How does an antibody grip a mostly helical surface crowded with charged side chains? The site on this target, an anti-sigma factor NepR domain-containing protein from Pseudomonadota, mixes many acids with a few bases and small nonpolar patches. Covering charges strips water from them, a cost that a binder must repay with well-placed partners.

Target sequence: MGQIDPHVYIQQVARRMADPAALQDRKEIETMLDEVEYLYDILDPEMQDGVEQLIAQLRARLEKAV

Starting antibody Fv: VH: EVQLVESGGGLVQPGGSLRLSCAASGFTFGDYYMHWVRQSPGKGLEWVARIYVPDGIPRYADSVKGRFTISADTSKNTAYLQMNSLRAEDTAIYYCSRTNISRPGGLDYWGQGTLVTVSS VL: DIQMTQSPILLSASVGDRVTITCRASQDIYRYLAWYQQRTNGSPRLLIYSATKLQSGVPSRFSGSRSGTDFTLTISSLQPEDIADYYCQQDRGDPWTFGAGTKVEIK

Folding the sequences together gives this model.
């Protein structure tokens, strides 16, 4: 994760979450969650609320994943 | 005012069945996961199952998978736990609880619990 | 499964004491740690979520902290109504798991 701009990565994740057909693979979703969690730990508090919502959406998507 | 009221507990023989109900009120039921958590006589808390209420998608602990079924009836704001093939180790107080889907913050409200005793 | 190792099992303290309960996760759970209080004959009550956030309606003498996989619940000044069992719980991964509990009593 250290080479990726956090804002760019967060936007990429959000774009993929907006497509209901994207993110079918359980391992891919789990990897993405881990990466977003690391970004959450280093982000300014002002950004954390938006990232928390994205994490909640990823966790809900994981419920559907096989 | 949020309320969760469990019912349906009782004494049952090994191999028997029991259906627990969790009547919910005071919140938008479809905004939540609903959970069952049990507490055994040894004072262990154990997560049993959850249901993603919007789509009815269940998840289970391995210890109950294939024997228990969690479901939700959104028209009655009620979650259920159908317990089949009960064993002595299923003896516990069963609590229902909830987590907010969009703002998860732990099991933020718990019912009073209902006692299930599995004994011959 | 993620094991939650909670200590101490029993804590005896006086009214007004600072009380500290610890919980260690067997693997990284990020901030996904909650603390619950359970009084005798009562249901669990959420105190702290996301490791450090105080639940609405919980007295400010309760606080949570995180250092890596080590988590701490602190009661800054123990009150008689704080006699209870306390449990940590992780909600990072399935199955969700709880610590074994800490009984807090007044000596």
């Amino acid at each position: 994760m250290g080479q990726i701009d956090p804002h760019v990565y967060i936007q990429q994740v959000a774009r993929r979450m907006a497509d209901p057909a994207a993110l079918q693979d359980r391992k891919e979703i789990e990897t993405m969650l881990d990466e977003v969690e690391y970004l959450y730990d280093i982000l300014d508090p002002e950004m954390q609320d938006g990232v928390e919502q994205l994490i909640a959406q990823l966790r809900a998507r994981l419920e559907k994943a096989v | 005012e949020v309320q969760l009221v469990e019912s349906g507990g009782g004494l049952v023989q090994p191999g028997g069945s029991l259906r627990l109900s969790c009547a919910a009120s005071g919140f938008t039921f479809g905004d939540y996961y609903m959970h069952w958590v049990r507490q055994s006589p040894g004072k262990g808390l154990e997560w049993v199952a959850r249901i993603y209420v919007p789509d009815g998608i269940p998840r289970y602990a391995d210890s109950v998978k294939g024997r228990f079924t969690i479901s939700a009836d959104t028209s009655k704001n009620t979650a259920y736990l159908q317990m089949n093939s009960l064993r002595a180790e299923d003896t516990a107080i069963y609590y229902c609880s909830r987590t907010n889907i969009s703002r998860p913050g732990g099991l933020d409200y718990w019912g009073q619990g209902t006692l299930v005793t599995v004994s011959s | 499964d993620i094991q939650m190792t909670q200590s101490p099992i029993l804590l005896s303290a006086s009214v007004g004491d600072r009380v500290t309960i610890t919980c260690r996760a067997s693997q990284d759970i990020y901030r996904y740690l909650a603390w619950y209080q359970q009084r005798t004959n009562g249901s669990p009550r959420l105190l702290i979520y996301s490791a450090t956030k105080l639940q609405s309606g919980v007295p400010s003498r309760f606080s949570g902290s995180r250092s890596g996989t080590d988590f701490t619940l602190t009661i800054s000044s123990l009150q008689p109504e704080d006699i209870a069992d306390y449990y940590c719980q992780q909600d990072r991964g399935d199955p969700w798991t709880f610590g074994a509990g800490t009984k807090v009593e007044i000596k």

All structures and binding outcomes here are predictions from modeling, not measurements. Residues are numbered sequentially along each chain, without a standard antibody scheme.

## Mutant 1

How does heavy-chain R50K/D55N with light-chain Y30P affect binding? Greatly impaired binding is predicted, so the starting design remains the running best.

In that design, heavy-chain R50 and D55 form salt bridges with target E63 and K64, respectively, and light-chain Y30 hydrogen-bonds to target D34. Lysine shortens the reach, asparagine removes a charge and proline has no hydroxyl. All three links may suffer, but the mutant cannot be placed reliably enough to tell.

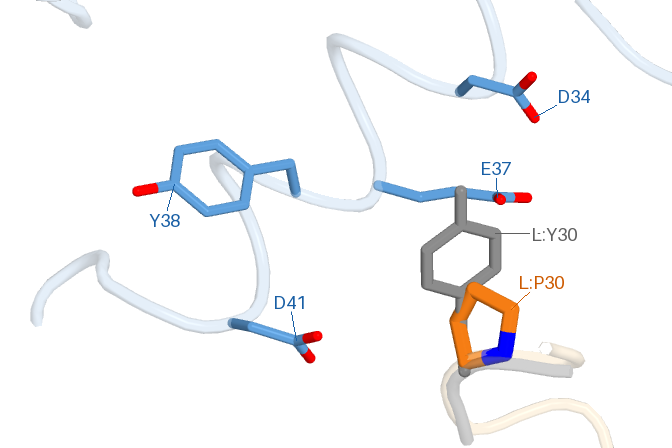
Light-chain Y30P is shown near target D34, E37, Y38 and D41, with the old side chain gray, the new one orange and target residues blue. Dashes in these pictures mark polar contacts in a single prediction; a bond that most other predictions lack is treated as absent in the text.

## Mutant 2

What is expected of heavy-chain V53I/D55A/S102P relative to the running best? Binding is likely much impaired.

Heavy-chain V53 has no steady contact, and S102 only grazes target Q53 and A56. Alanine cannot keep the salt bridge to target K64, and proline may distort CDR-H3. Without a dependable model of the complex, both explanations are tentative.

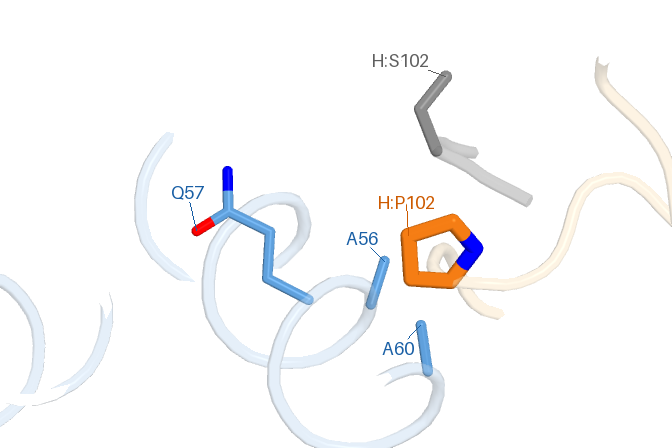
Heavy-chain S102P is laid onto the earlier design's pose beside target A56, Q57 and A60.

## Mutant 3

Does heavy-chain N100L/S102T with light-chain R92Y bind better or worse than the running best? Worse, by prediction.

The two heavy-chain positions have little contact to lose, whereas light-chain R92 pairs with target D34. An uncharged tyrosine there is a plausible cost, though the mutant's placement is uncertain and changes in CDR-H3 shape could also matter.

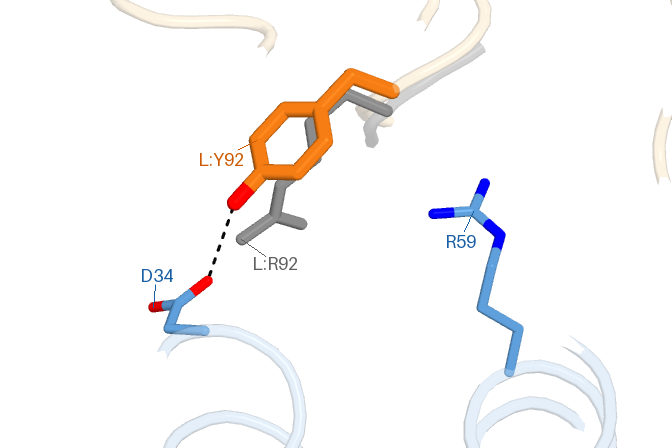
Light-chain R92Y appears with target D34 and R59.

## Mutant 4

If we introduce heavy-chain Y33F/R50F/I57L, should the binder improve? No, expect a steep decline.

All three original residues meet target E63, with heavy-chain R50 supplying the opposite charge. Their replacements are entirely nonpolar, which would probably leave that carboxylate poorly compensated. No trustworthy pose emerges to confirm this.

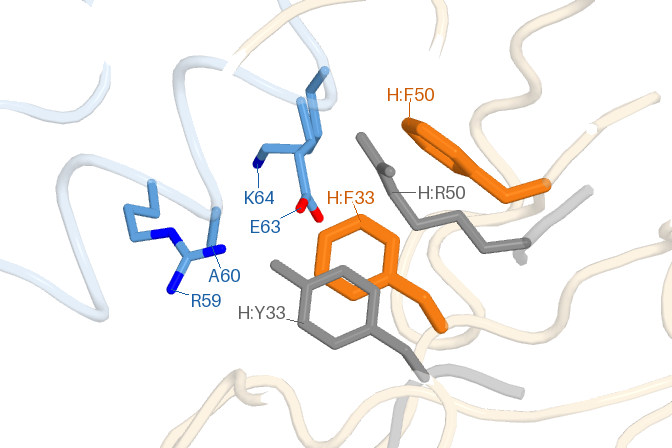
Heavy-chain Y33F/R50F is drawn with target R59, A60, E63 and K64.

## Mutant 5

What does heavy-chain Y33R/P104L do to binding? Predicted binding is essentially unchanged, and neither mutation is kept.

Heavy-chain R33 still lies against target E63 and adds a salt bridge to it, while L104 extends from target A56 to E52. Light-chain D91 also gains a salt bridge with target R59. The contacts do not explain why these additions bring no benefit.

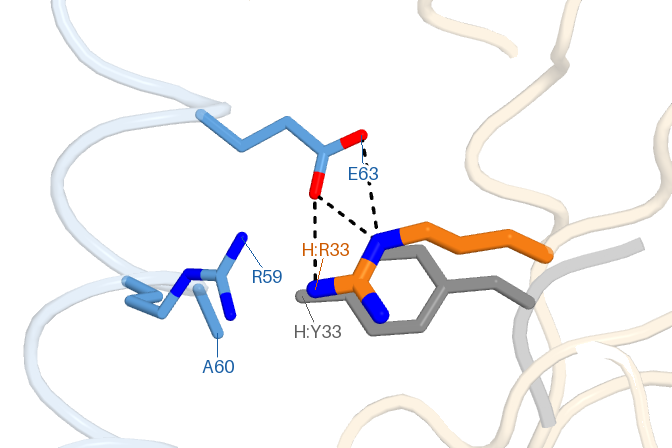
Heavy-chain Y33R is shown beside target R59, A60 and E63.

## Mutant 6

How should light-chain Y32F/D91Y/R92Y compare with the running best? Binding is expected to be far weaker.

Light-chain Y32 loses the hydroxyl that bonds to target E37, and R92 loses the charge that pairs with target D34. Light-chain D91 holds target R59 through its backbone, which a bulky ring might displace. Lost polar pairing is a reasonable inference, but the bound arrangement is unresolved.

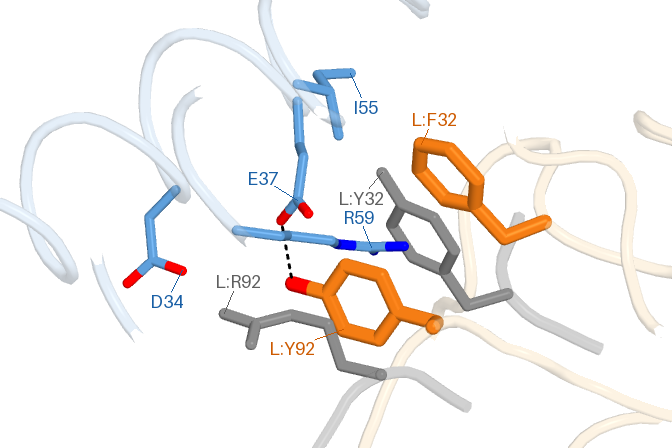
Light-chain Y32F/R92Y appears with target D34, E37, I55 and R59.

## Mutant 7

Is binding better or worse with heavy-chain P104R and light-chain R31Y/D91L? Far worse, the model predicts.

Light-chain R31 gives up its salt bridge to target E37, and D91 turns nonpolar beside target R59. Compact heavy-chain P104, which rests on target A56, becomes long and charged. Any of these could hurt, and there is no reliable structure to separate them.

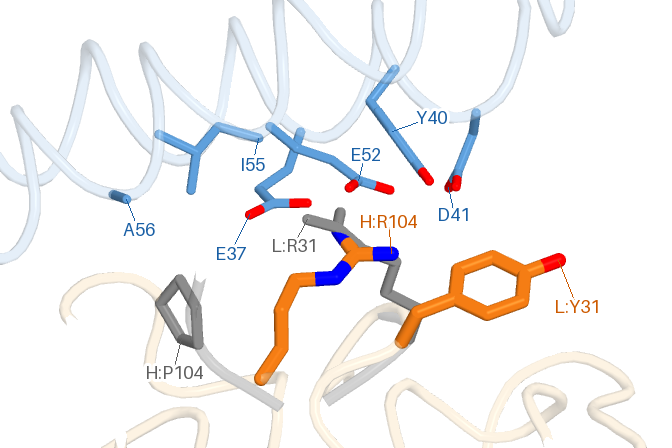
Heavy-chain P104R and light-chain R31Y are laid onto the earlier design's pose among target E37, Y40, D41, E52, I55 and A56.

## Mutant 8

Should we expect improvement from heavy-chain Y52T/D55E with light-chain R92K? Yes, a large improvement is expected, and this becomes the running best.

Heavy-chain Y52 lies against target A60, whereas the smaller T52 meets target E63. Heavy-chain E55 keeps the salt bridge to target K64 and also nestles against it, plausibly thanks to its extra methylene. Light-chain K92 only brushes target D34, the arginine's salt-bridge partner. Meanwhile, target R59 gains contact with heavy-chain P104 and a salt bridge with light-chain D91. The interface may be settling into a better fit, though no single mutation can be credited.

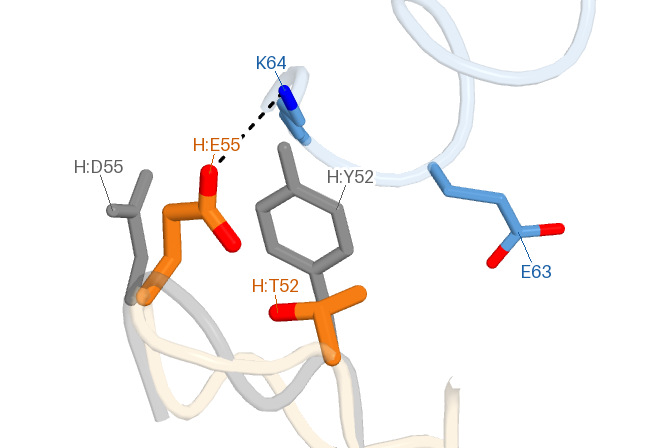
Heavy-chain Y52T/D55E is shown with target E63 and K64, the old binder laid onto the new pose.

## Mutant 9

How does heavy-chain Y33A with light-chain Y30E affect binding? Impaired binding is predicted, so mutant 8 stands.

Heavy-chain A33 no longer reaches target E63, although heavy-chain I101 picks up target A60, E63 and K64. Light-chain E30 loses the hydrogen bond to target D34 and sits close to target E37, where like charges probably repel. Target R59 also loses its newly gained contacts.

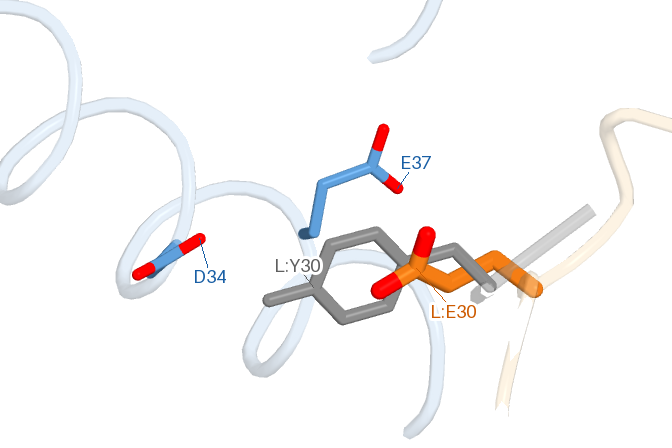
Light-chain Y30E is drawn beside target D34 and E37.

## Mutant 10

What is the expected outcome of heavy-chain Y33W/P104N against the running best? Binding is likely impaired.

Heavy-chain W33 covers target A60 as well as E63. Heavy-chain N104 stays against target A56 and hydrogen-bonds to target R59 and the E52 backbone, but heavy-chain T52 loses target E63. The contacts give no clear explanation; perhaps the new hydrogen bonds fail to repay the cost of shedding water.

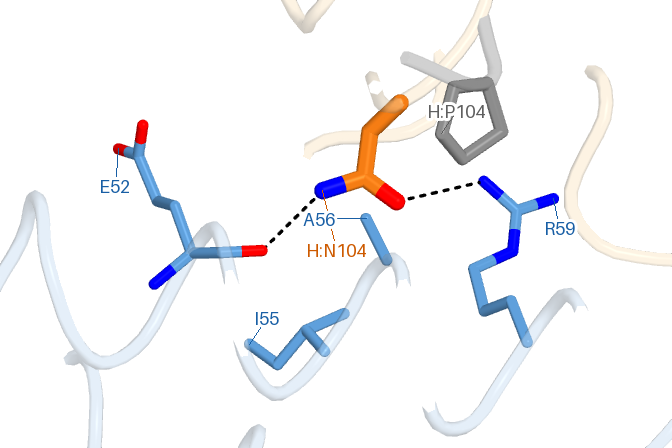
Heavy-chain P104N appears with target E52, I55, A56 and R59.

## Mutant 11

Does heavy-chain I57T/S102L with light-chain Y30H leave binding better or worse? Neither; predicted binding looks about equal, and mutant 8 stays the running best.

Light-chain H30 reproduces tyrosine's hydrogen bond to target D34 and its contact with D34 and E37. Heavy-chain T57 only skims target K64, where isoleucine sits snugly, and heavy-chain L102 is as marginal to target A56 as serine. Heavy-chain T52 loses target E63.

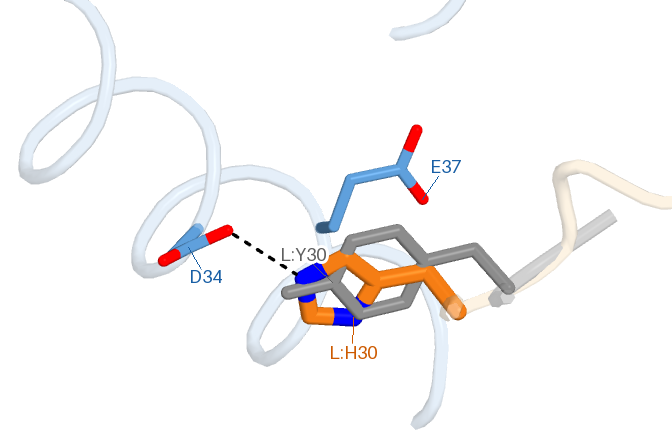
Light-chain Y30H is shown with target D34 and E37.

## Mutant 12

If we introduce heavy-chain Y33I/I57T/S102L, should the binder improve? Yes, improvement is expected, and all three mutations carry forward.

Heavy-chain I33 keeps contact with target E63, and L102 still just grazes target A56. This time heavy-chain T57 rests against target K64 and hydrogen-bonds to its backbone. Heavy-chain R59 gains a bond to the target L62 backbone, and heavy-chain I101 meets target A60 and K64. Mutant 11 shares I57T/S102L, so Y33I may be making room for a closer fit, although the two mutants also differ at light-chain position 30.

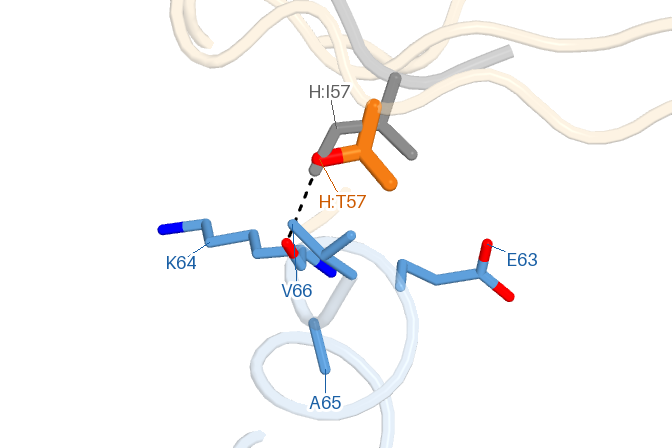
Heavy-chain I57T is drawn with target E63, K64, A65 and V66.

## Mutant 13

What does heavy-chain R59N with light-chain Y30N/W96H do to binding? Predicted binding is severely impaired, leaving mutant 12 in place.

Heavy-chain R59 sits near the like charge of target R26, but it also bonds to the backbone of target L62 and A65, which asparagine may be too short to reach. Light-chain Y30N removes a ring from target D34 and E37, while light-chain W96, only fleetingly touching target E63, may support the antibody's own structure. The mutant's uncertain pose leaves these as guesses.

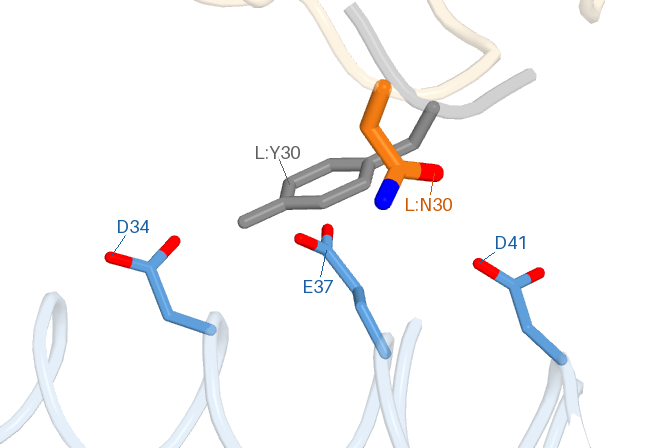
Light-chain Y30N appears beside target D34, E37 and D41.

## Mutant 14

How should heavy-chain G106A with light-chain Y30H compare with the running best? Binding is expected to improve, and this mutant takes over.

Light-chain H30 preserves tyrosine's interactions with target D34 and E37 and, unlike in mutant 11, also meets target Y38. Heavy-chain position 106 has no steady contact before or after, but alanine might stiffen CDR-H3. In that loop, I101 gains target E63, and L102 replaces P104 against target A56. Heavy-chain R59 also settles against target R26. Either mutation, or both, could be responsible.

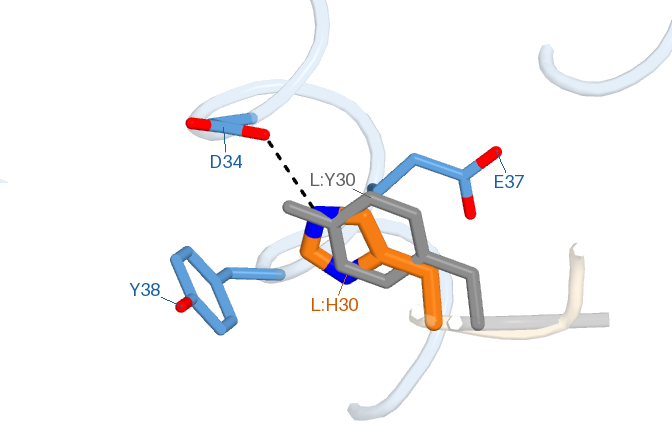
Light-chain Y30H is shown among target D34, E37 and Y38.

## Mutant 15

Is binding better or worse with heavy-chain I33D and light-chain D28K? It is predicted to be far worse.

Heavy-chain D33 loses isoleucine's contact with target E63, plausibly because the two acids repel, and heavy-chain I101 comes away from target A60 and E63. Light-chain K28 forfeits aspartate's hydrogen bond to target Y38 and finds no steady replacement.

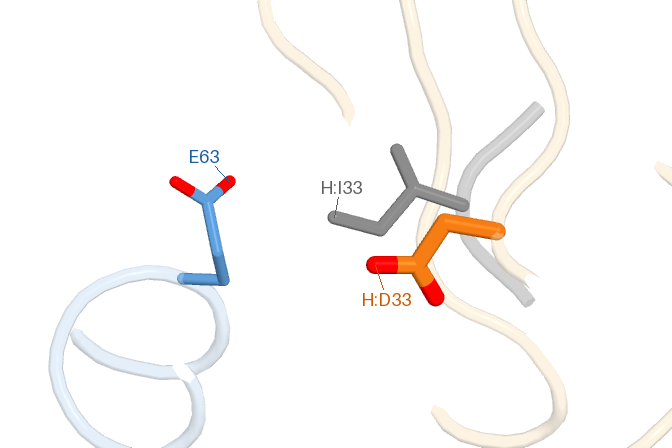
Heavy-chain I33D is drawn with target E63.

## Mutant 16

Should we expect improvement from heavy-chain I101L with light-chain Y32L? No, expect a decline.

Heavy-chain L101 retains target A60 and K64 but loses E63, suggesting that side-chain branching matters. Light-chain L32 still touches target R59 but gives up target E37, hydrogen bond included. Light-chain R31 gains a salt bridge to target E52, while heavy-chain L102 and P104 lose target A56 and E63, respectively.

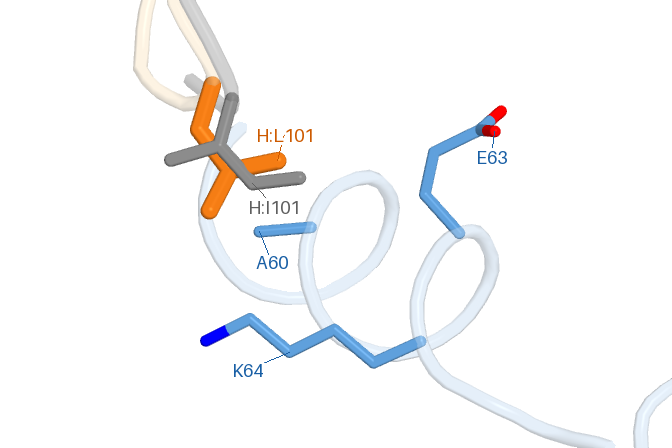
Heavy-chain I101L appears with target A60, E63 and K64.

## What the target wants

The best design overall is mutant 14, predicted to bind far better than the start. It carries heavy-chain Y33I/Y52T/D55E/I57T/S102L/G106A and light-chain Y30H/R92K.

Final sequence: VH: EVQLVESGGGLVQPGGSLRLSCAASGFTFGDYIMHWVRQSPGKGLEWVARITVPEGTPRYADSVKGRFTISADTSKNTAYLQMNSLRAEDTAIYYCSRTNILRPGALDYWGQGTLVTVSS VL: DIQMTQSPILLSASVGDRVTITCRASQDIHRYLAWYQQRTNGSPRLLIYSATKLQSGVPSRFSGSRSGTDFTLTISSLQPEDIADYYCQQDKGDPWTFGAGTKVEIK

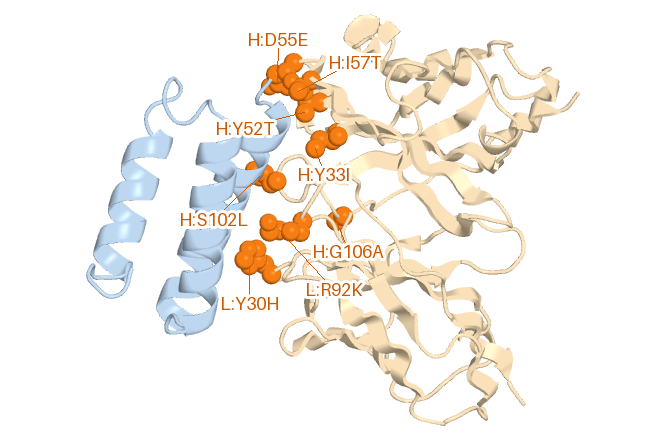
The final complex shows the target in pale blue and the binder in pale orange, with side chains that differ from the start as orange spheres.

The predictions favor a light chain that answers the target's acids with bases and hydrogen-bonding rings. Light-chain R31, K53, R66 and K92 pair with target E37, E52, D41 and D34, respectively, in the final model, while light-chain H30 and Y32 bond to target D34 and E37. Light-chain acids fit where they have partners: D28 with target Y38, and D91 with target R59.

Around target E63 and K64, the predictions favor opposite charges at heavy-chain R50 and E55, surrounded by compact, branched I33, T52, T57 and I101. Heavy-chain T57 and R59 hold the target's backbone, while heavy-chain L102 and P104 offer nonpolar surfaces to target A56 and R59.

They disfavor combinations that put acids at heavy-chain 33 or light-chain 30, neutralize established salt bridges, or remove the polar rings at light-chain 30 and 32. Extra contacts alone do not assure better predicted binding, and because every mutant combines mutations, each single-position preference remains an inference.